# Editing a nanobody against a HicA family toxin

The target is a HicA family toxin from a type II toxin-antitoxin system of Enterobacteriaceae. The site combines helical surface with neighbouring loops, mixing hydrophobic and charged side chains. The binder is a 122-residue nanobody, and both chains are numbered sequentially, without an antibody numbering scheme.

Target sequence: MALNTLIQTQHLCCILNLLCYYNSIINEQEDSVKYSEFLRWLKSQGVTIENARGGGSHRKATINGRMSIFPFHGSKEIPEGTRKSIIKDLGL

Starting nanobody: QVQLQESGGGLVQAGGSLRLSCAKSGRGYTVLSMGWFRQAPGKEREFVAAIDLFTRRTNYADSVKGRFTILRDKGMNTAYLQMNSLEPEDTAVYYCAALGMSDDDDTPTTFWGQGTQVTVSS

Predicted complex (target, then binder):
Amino acid sequence: MALNTLIQTQHLCCILNLLCYYNSIINEQEDSVKYSEFLRWLKSQGVTIENARGGGSHRKATINGRMSIFPFHGSKEIPEGTRKSIIKDLGL
Amino acid sequence: QVQLQESGGGLVQAGGSLRLSCAKSGRGYTVLSMGWFRQAPGKEREFVAAIDLFTRRTNYADSVKGRFTILRDKGMNTAYLQMNSLEPEDTAVYYCAALGMSDDDDTPTTFWGQGTQVTVSS
Repeated sequence: MALNTLIQTQHLCCILNLLCYYNSIINEQEDSVKYSEFLRWLKSQGVTIENARGGGSHRKATINGRMSIFPFHGSKEIPEGTRKSIIKDLGL
Repeated sequence: QVQLQESGGGLVQAGGSLRLSCAKSGRGYTVLSMGWFRQAPGKEREFVAAIDLFTRRTNYADSVKGRFTILRDKGMNTAYLQMNSLEPEDTAVYYCAALGMSDDDDTPTTFWGQGTQVTVSS
């Protein structure tokens, strides 16, 4: 009981930190980011952005020899998974 | 314009903890990162911690590593500084800072809060 209580208290401290942030504060898995904001962040990281070959809404992002091509939808929300995938592809 | 509002400062005994909050508001900029600086009386303002809002990568001054943690909320509107194991040398005015890039011309601009006092008594 005492050791389990200590372990549970440590987990509760971690959970309570998350719950204290939950009062409208922490869900680090779900961001609300626009394509335009993300593109601007990419530029701030030194990423080169150009229209993709073949036209349309696609952009080609390059940095340090790495590349990602993705659709650009302006002020619409970019899905978190898409944003993370682009970041990973570019080595950021 | 971006406005930054700090809260959470106060008086605490050495070894104690405080959590600072900084809420951003305003339009016209994409805020790329948020962070905290501090200034003790008679000293230069010094870097404490920063977080990239898009990756959640963090940086800390050596003097606070392992004791302070910077976090941000899901909506990317609020940054937090959890300060543990506080020492009298942590006594300072803590300023929230935000690095924004203008929506109109990609011009970087730094925005500052008004500061919140943290006092650590021995």

All structures and binding effects described here come from computation, not measurement.

In the starting model, the nanobody's three CDR loops met the target helix running from E37 to S44. CDR2 also reached the target's R83, I87 and L92, while framework residues lay along the stretch from Y21 to V33. Each round edited the best design so far.

## Round 1: T30→N

The binder's T30, in CDR1, rested against the target's E37 and R40 and hydrogen-bonded to R40. The thing to know about T30→N is that it weakened the predicted interaction, so it was dropped. The variant could not be placed reliably on the target. Asparagine can also form hydrogen bonds, so threonine's compact, branched shape may have mattered.

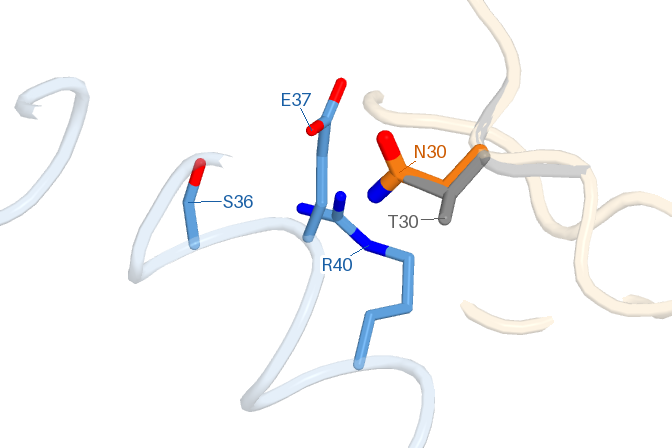
T30→N laid onto the earlier pose, with the old side chain gray, the new one orange and the target's S36, E37 and R40 blue. These views use one predicted model apiece and draw its polar contacts as dashes; the text follows the consensus of the predictions, so the two can differ.

## Round 2: R57→S

R57, in the binder's CDR2, hydrogen-bonded to the backbone of L92, the target's last residue. Carrying R57→S, the binder was predicted to underperform the best design so far, and arginine stayed. No dependable binding pose emerged. Serine was probably too short to reach L92.

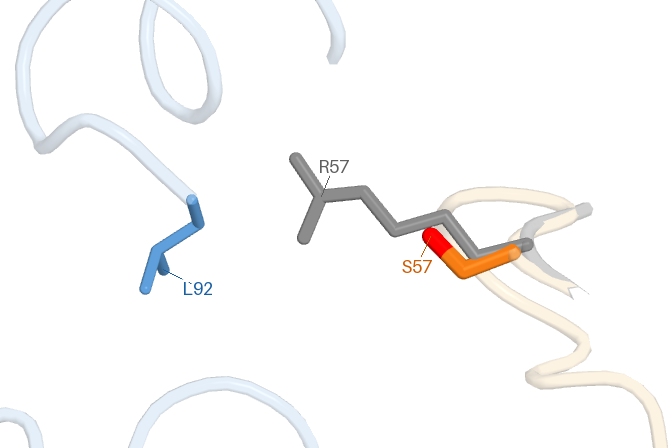
R57→S laid onto the earlier pose, near the target's L92.

## Round 3: M101→D

The binder's M101, in CDR3, lay against the target's R40 and S44. In the modelled complex, the M101→D variant bound less favorably, and it was discarded. Its position on the target was uncertain. An acid beside R40 might look attractive, but methionine's long nonpolar chain probably supplied packing that aspartate could not.

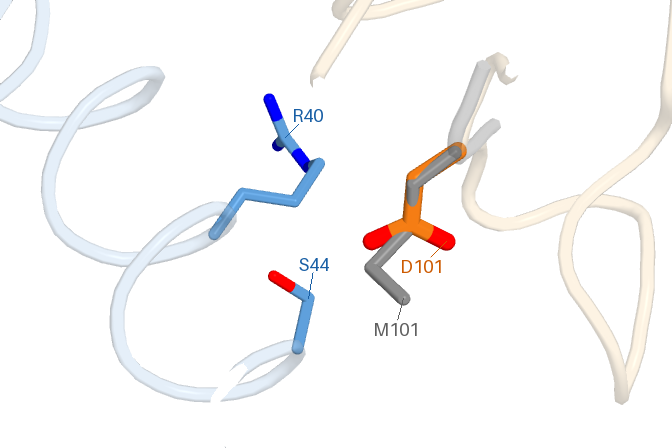
M101→D laid onto the earlier pose, beside the target's R40 and S44.

## Round 4: P108→I

P108, in the binder's CDR3, had no lasting contact with the target. P108→I strengthened the predicted interaction and became part of the best design so far. Isoleucine made no lasting contact either, but the pose shifted. Contacts do not explain the gain, though removing proline's backbone constraint may have let the loop settle differently.

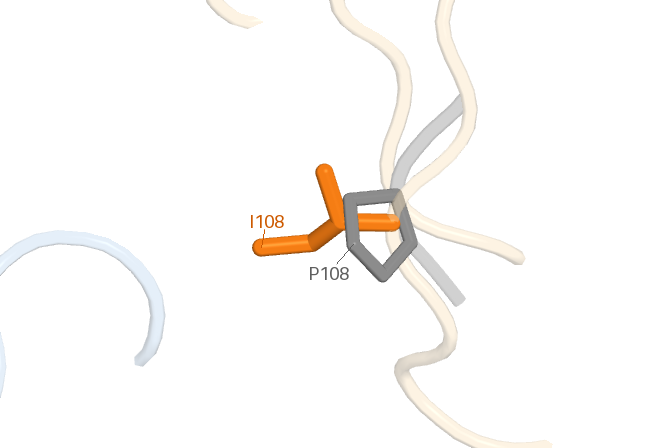
P108→I, with no target residue close enough to draw.

## Round 5: F54→V

F54, in the binder's CDR2, nestled against the target's V33, E37, F38 and W41, and its backbone hydrogen-bonded to R83. With F54→V, the binder roughly matched the best design so far in predicted binding, and phenylalanine stayed.

Valine kept F38, W41 and the backbone bond but lost V33 and E37. Elsewhere, the binder's L32 lost touch with the target's S44, and its R56 came near the like-charged R83. A smaller hydrophobic side chain apparently covered the essential part of this patch.

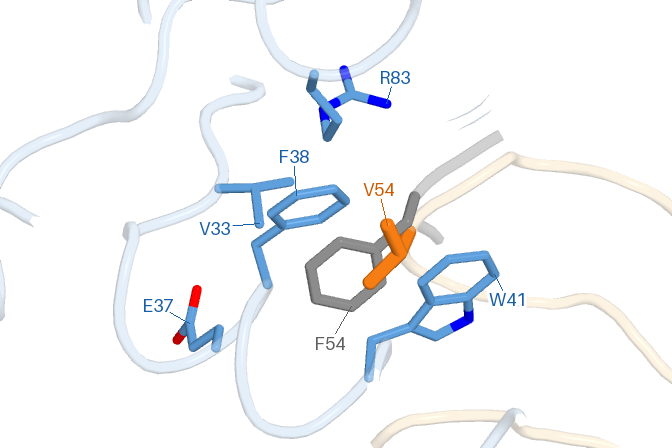
F54→V among the target's V33, E37, F38, W41 and R83.

## Round 6: D52→G

The binder's D52, in CDR2, touched the target's W41 and hydrogen-bonded to it. The D52→G variant was computed to bind far less favorably and was dropped. It had no trustworthy pose. Glycine removes the carboxylate that could accept a bond from tryptophan's ring NH, and it may also have loosened the loop.

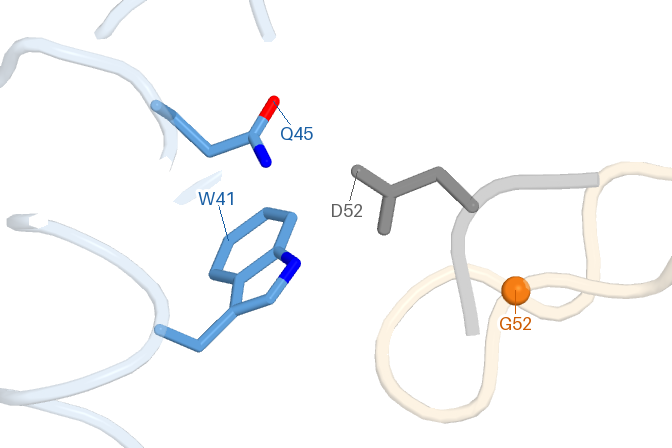
D52→G beside the target's W41 and Q45.

## Round 7: L32→A

L32, in the binder's CDR1, leaned on the target's W41 and S44. L32→A greatly weakened the predicted interaction, so leucine stayed. The model settled on no clear arrangement of the two proteins. Alanine's lone methyl group probably left much of the tryptophan uncovered.

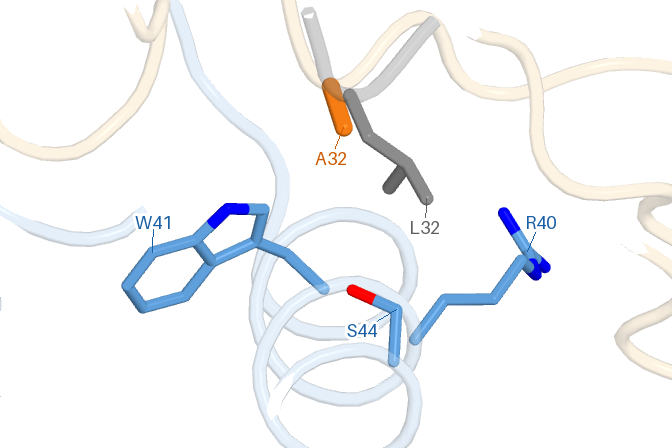
L32→A near the target's R40, W41 and S44.

## Round 8: F54→N

This edit put an amide in place of the binder ring that touched the target's V33, E37, F38 and W41. Carrying F54→N, the binder fell far short of the best design so far in predicted binding and was set aside. It could not be positioned with confidence. Since valine had been tolerated, polarity was a likelier problem than reduced size.

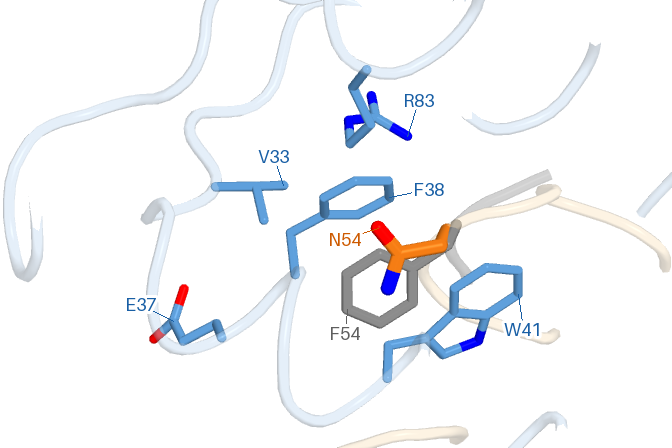
F54→N among the target's V33, E37, F38, W41 and R83.

## Round 9: D103→E

The binder's D103, in CDR3, lay against the target's R40 and formed a salt bridge with it. In the modelled complex, the D103→E variant bound more favorably, and it was carried forward. Glutamate kept the packing against R40, but this model showed no salt bridge. The extra methylene may have improved the fit, although the contacts do not explain the gain.

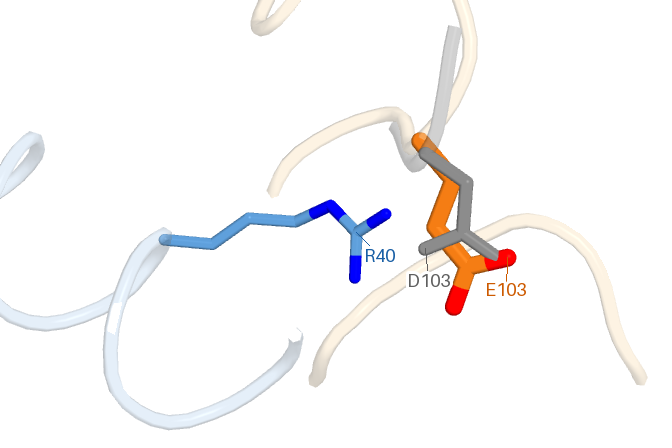
D103→E beside the target's R40.

## Round 10: D106→E

D106, also in the binder's CDR3, formed a salt bridge with the target's K43. D106→E strengthened the predicted interaction and was kept. Glutamate held the bridge and also lay against the lysine, suggesting that its length let it pair charges and pack at once. The pose shifted too, bringing the binder's R56 near the target's like-charged K84.

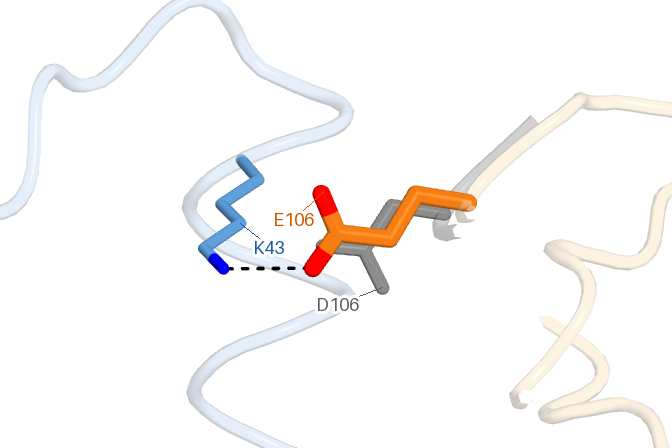
D106→E beside the target's K43, with the old binder laid onto the new pose.

## Round 11: L32→T

The binder's L32 still touched the target's W41 and S44. With L32→T, the binder was expected to underperform the best design so far, and the edit was dropped.

Threonine kept W41 but lost S44. The pose shifted, separating the binder's M76 from the target's D31, and its R56 from K84. Taken with alanine, this suggested that the position needed leucine's hydrophobic reach.

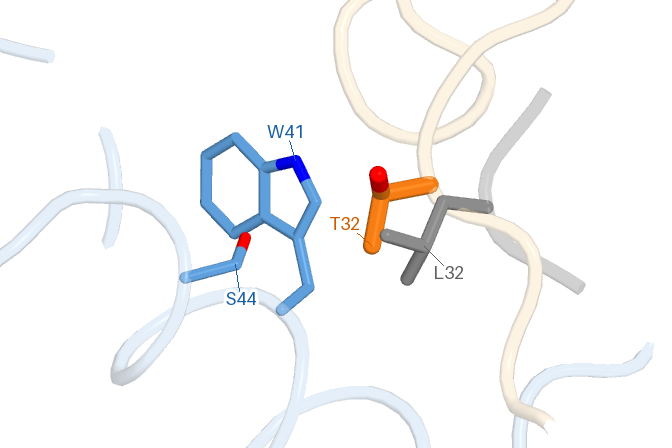
L32→T beside the target's W41 and S44.

## Round 12: A97→K

A97, at the base of the binder's CDR3, made no persistent target contact. The A97→K variant was computed to bind more favorably and became the best design so far. Lysine made no persistent contact either, leaving the gain unexplained. An indirect effect on loop shape or overall charge was possible.

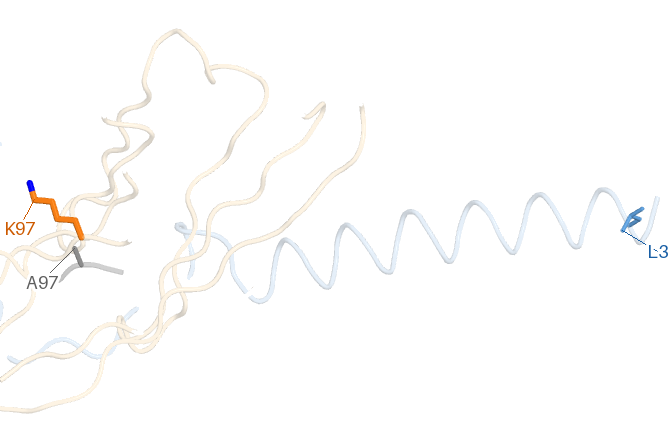
A97→K with the target's L3.

## Round 13: T30→Y

The binder's T30 still sat against the target's E37 and R40, with a hydrogen bond to R40. T30→Y greatly weakened the predicted interaction and was discarded. No reliable pose was found. Tyrosine retains a hydroxyl but holds it far out on a bulky ring, so this result, like asparagine's, pointed to a close fit around threonine.

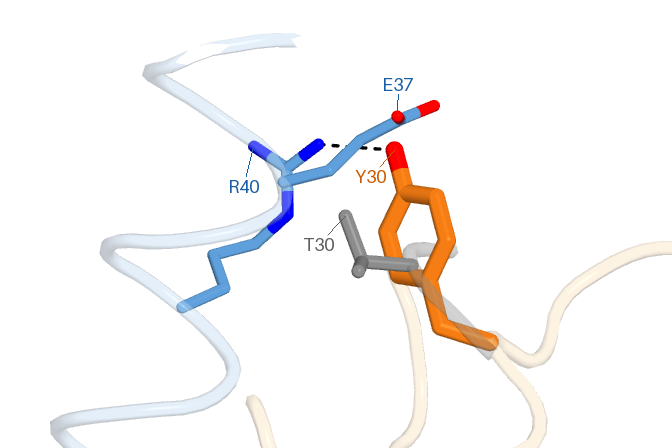
T30→Y beside the target's E37 and R40.

## Round 14: F54→Y

This edit added a hydroxyl to the binder's F54, which touched the target's V33, E37, F38 and W41 and bonded through its backbone to R83. Carrying F54→Y, the binder was predicted to underperform the best design so far, and phenylalanine stayed. Tyrosine kept V33, F38 and W41 but lost E37 and the backbone bond. Accommodating the polar tip may have nudged the residue out of place.

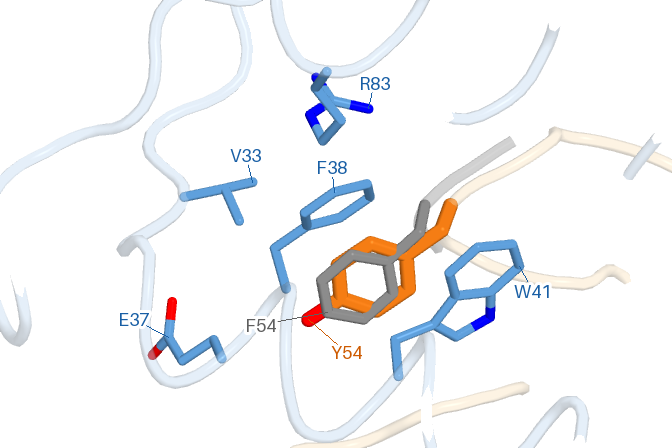
F54→Y among the target's V33, E37, F38, W41 and R83.

## Round 15: R57→D

By this round, the binder's R57 only grazed the target's L92. In the modelled complex, the R57→D variant bound less favorably, and it was dropped.

Aspartate had no stable target contact. The binder's T55 lost the target's I87 and its R56 moved away from K84, while its K74 gained a backbone-to-backbone hydrogen bond with S32. As serine had also fared worse, arginine's length or charge may have helped to seat CDR2.

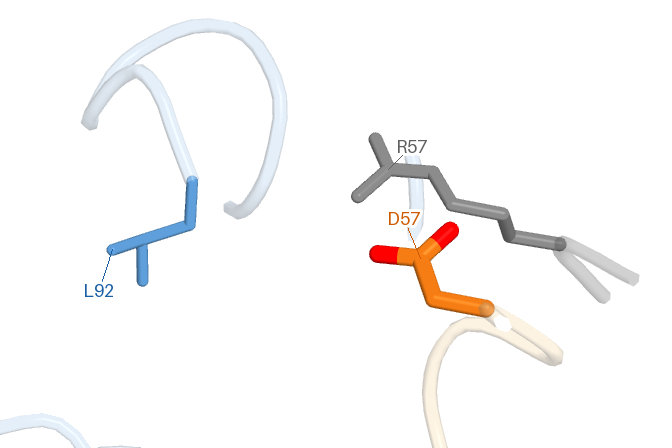
R57→D near the target's L92.

## Round 16: F54→S

Here serine replaced the binder's F54 against the target's V33, E37, F38 and W41. F54→S greatly weakened the predicted interaction and was not kept. The variant's placement was unresolved. Like asparagine, serine probably offered too little nonpolar surface to F38 and W41.

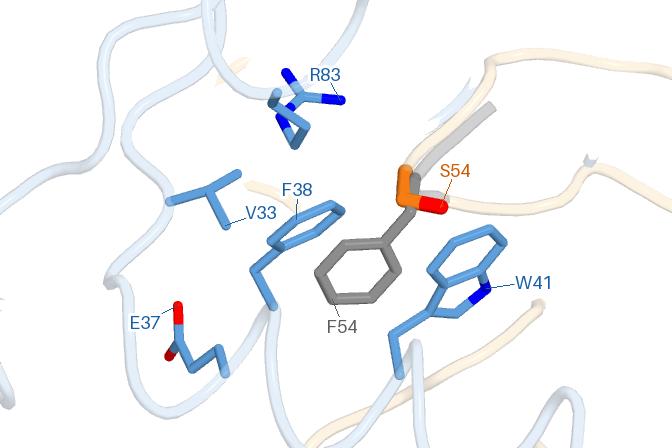
F54→S laid onto the earlier pose, among the target's V33, E37, F38, W41 and R83.

## Round 17: D105→T

D105, in the binder's CDR3, had no sustained contact with the target. With D105→T, the binder about equalled the best design so far in predicted binding, and aspartate stayed. Threonine also made no sustained contact, so this charge seemed to contribute little.

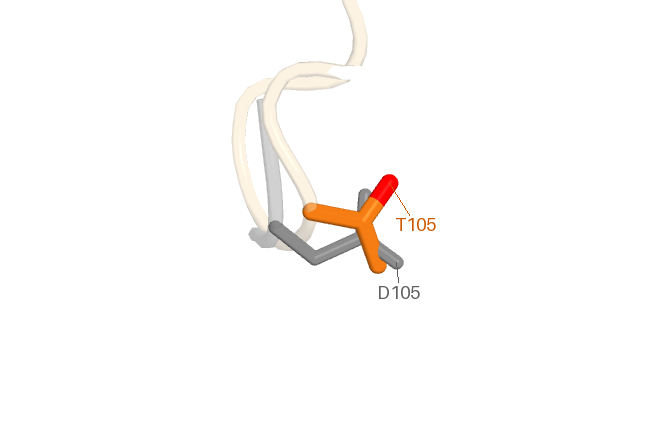
D105→T, with no target residue near enough to draw.

## Round 18: T55→I

The binder's T55, in CDR2, rested against the target's W41 and I87. The T55→I variant was computed to bind far less favorably and was discarded.

Isoleucine touched the same residues, but the pose shifted. The binder lost F54's backbone bond to the target's R83 and R72's salt bridge with D31, and R56 moved away from K84. The extra bulk probably displaced the loop, despite suiting its hydrophobic neighbours chemically.

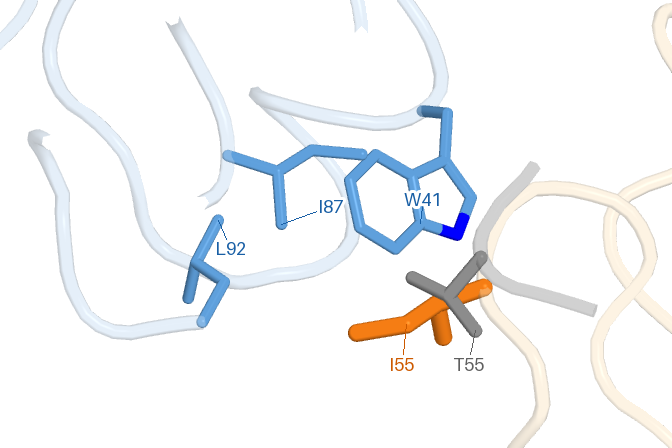
T55→I beside the target's W41, I87 and L92.

## Round 19: R56→N

The binder's R56, in CDR2, hydrogen-bonded to the backbone of the target's N27, E28 and Q29 and lay against N27 and E28. It formed salt bridges with D31 and E80 but sat near the positive R83 and K84. R56→N left the predicted interaction about the same, and arginine stayed. Asparagine merely brushed Q29. Relief from repulsion may have offset the lost bonds, so a well-connected residue need not be an essential one.

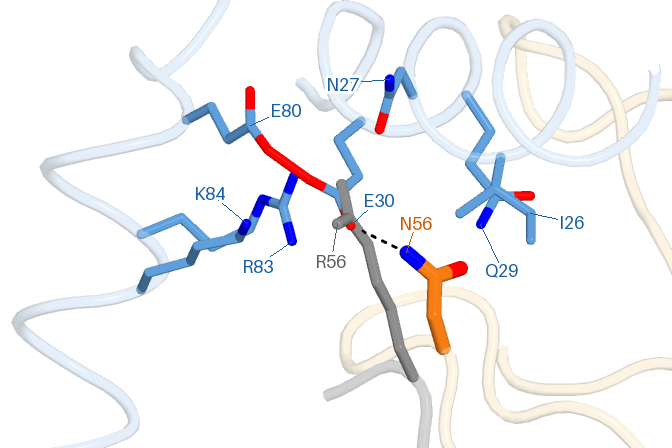
R56→N with the target's I26, N27, Q29, E30, E80, R83 and K84.

## The resulting design

The overall best carried A97→K/D103→E/D106→E/P108→I, all in CDR3. It was predicted to bind far better than the start, with a confidently modelled interface. In that model, the binder's E103 did form a salt bridge with the target's R40, while also lying near the like-charged E37.

Final nanobody: QVQLQESGGGLVQAGGSLRLSCAKSGRGYTVLSMGWFRQAPGKEREFVAAIDLFTRRTNYADSVKGRFTILRDKGMNTAYLQMNSLEPEDTAVYYCKALGMSEDDETITTFWGQGTQVTVSS

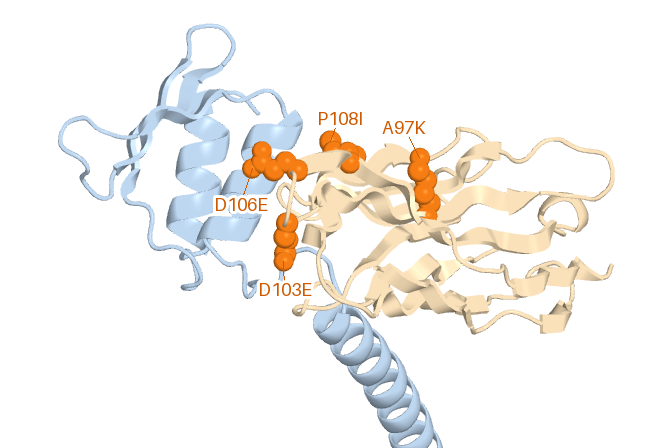
The whole final complex, with the target pale blue, the binder pale orange and the side chains that differ from the start as orange spheres.

## What this target wants from a binder

The predictions favor close cover of the target's W41 and F38. On the binder, that means leucine at 32, aspartate at 52 as a hydrogen-bond partner, threonine at 55, and a nonpolar side chain at 54, where phenylalanine and valine did about equally well.

Along the target's R40, K43 and S44, they favor the binder's T30 and M101 for fit, and glutamate over aspartate at 103 and 106. Arginine is preferred at binder position 57, while 56 and 105 tolerated the replacements tried. Lysine at 97 and isoleucine at 108 improved predicted binding without steady target contact.

The predictions argue against polar side chains at binder position 54, smaller ones at 32, glycine at 52, larger ones at 30 or 55, and short replacements for M101 or R57.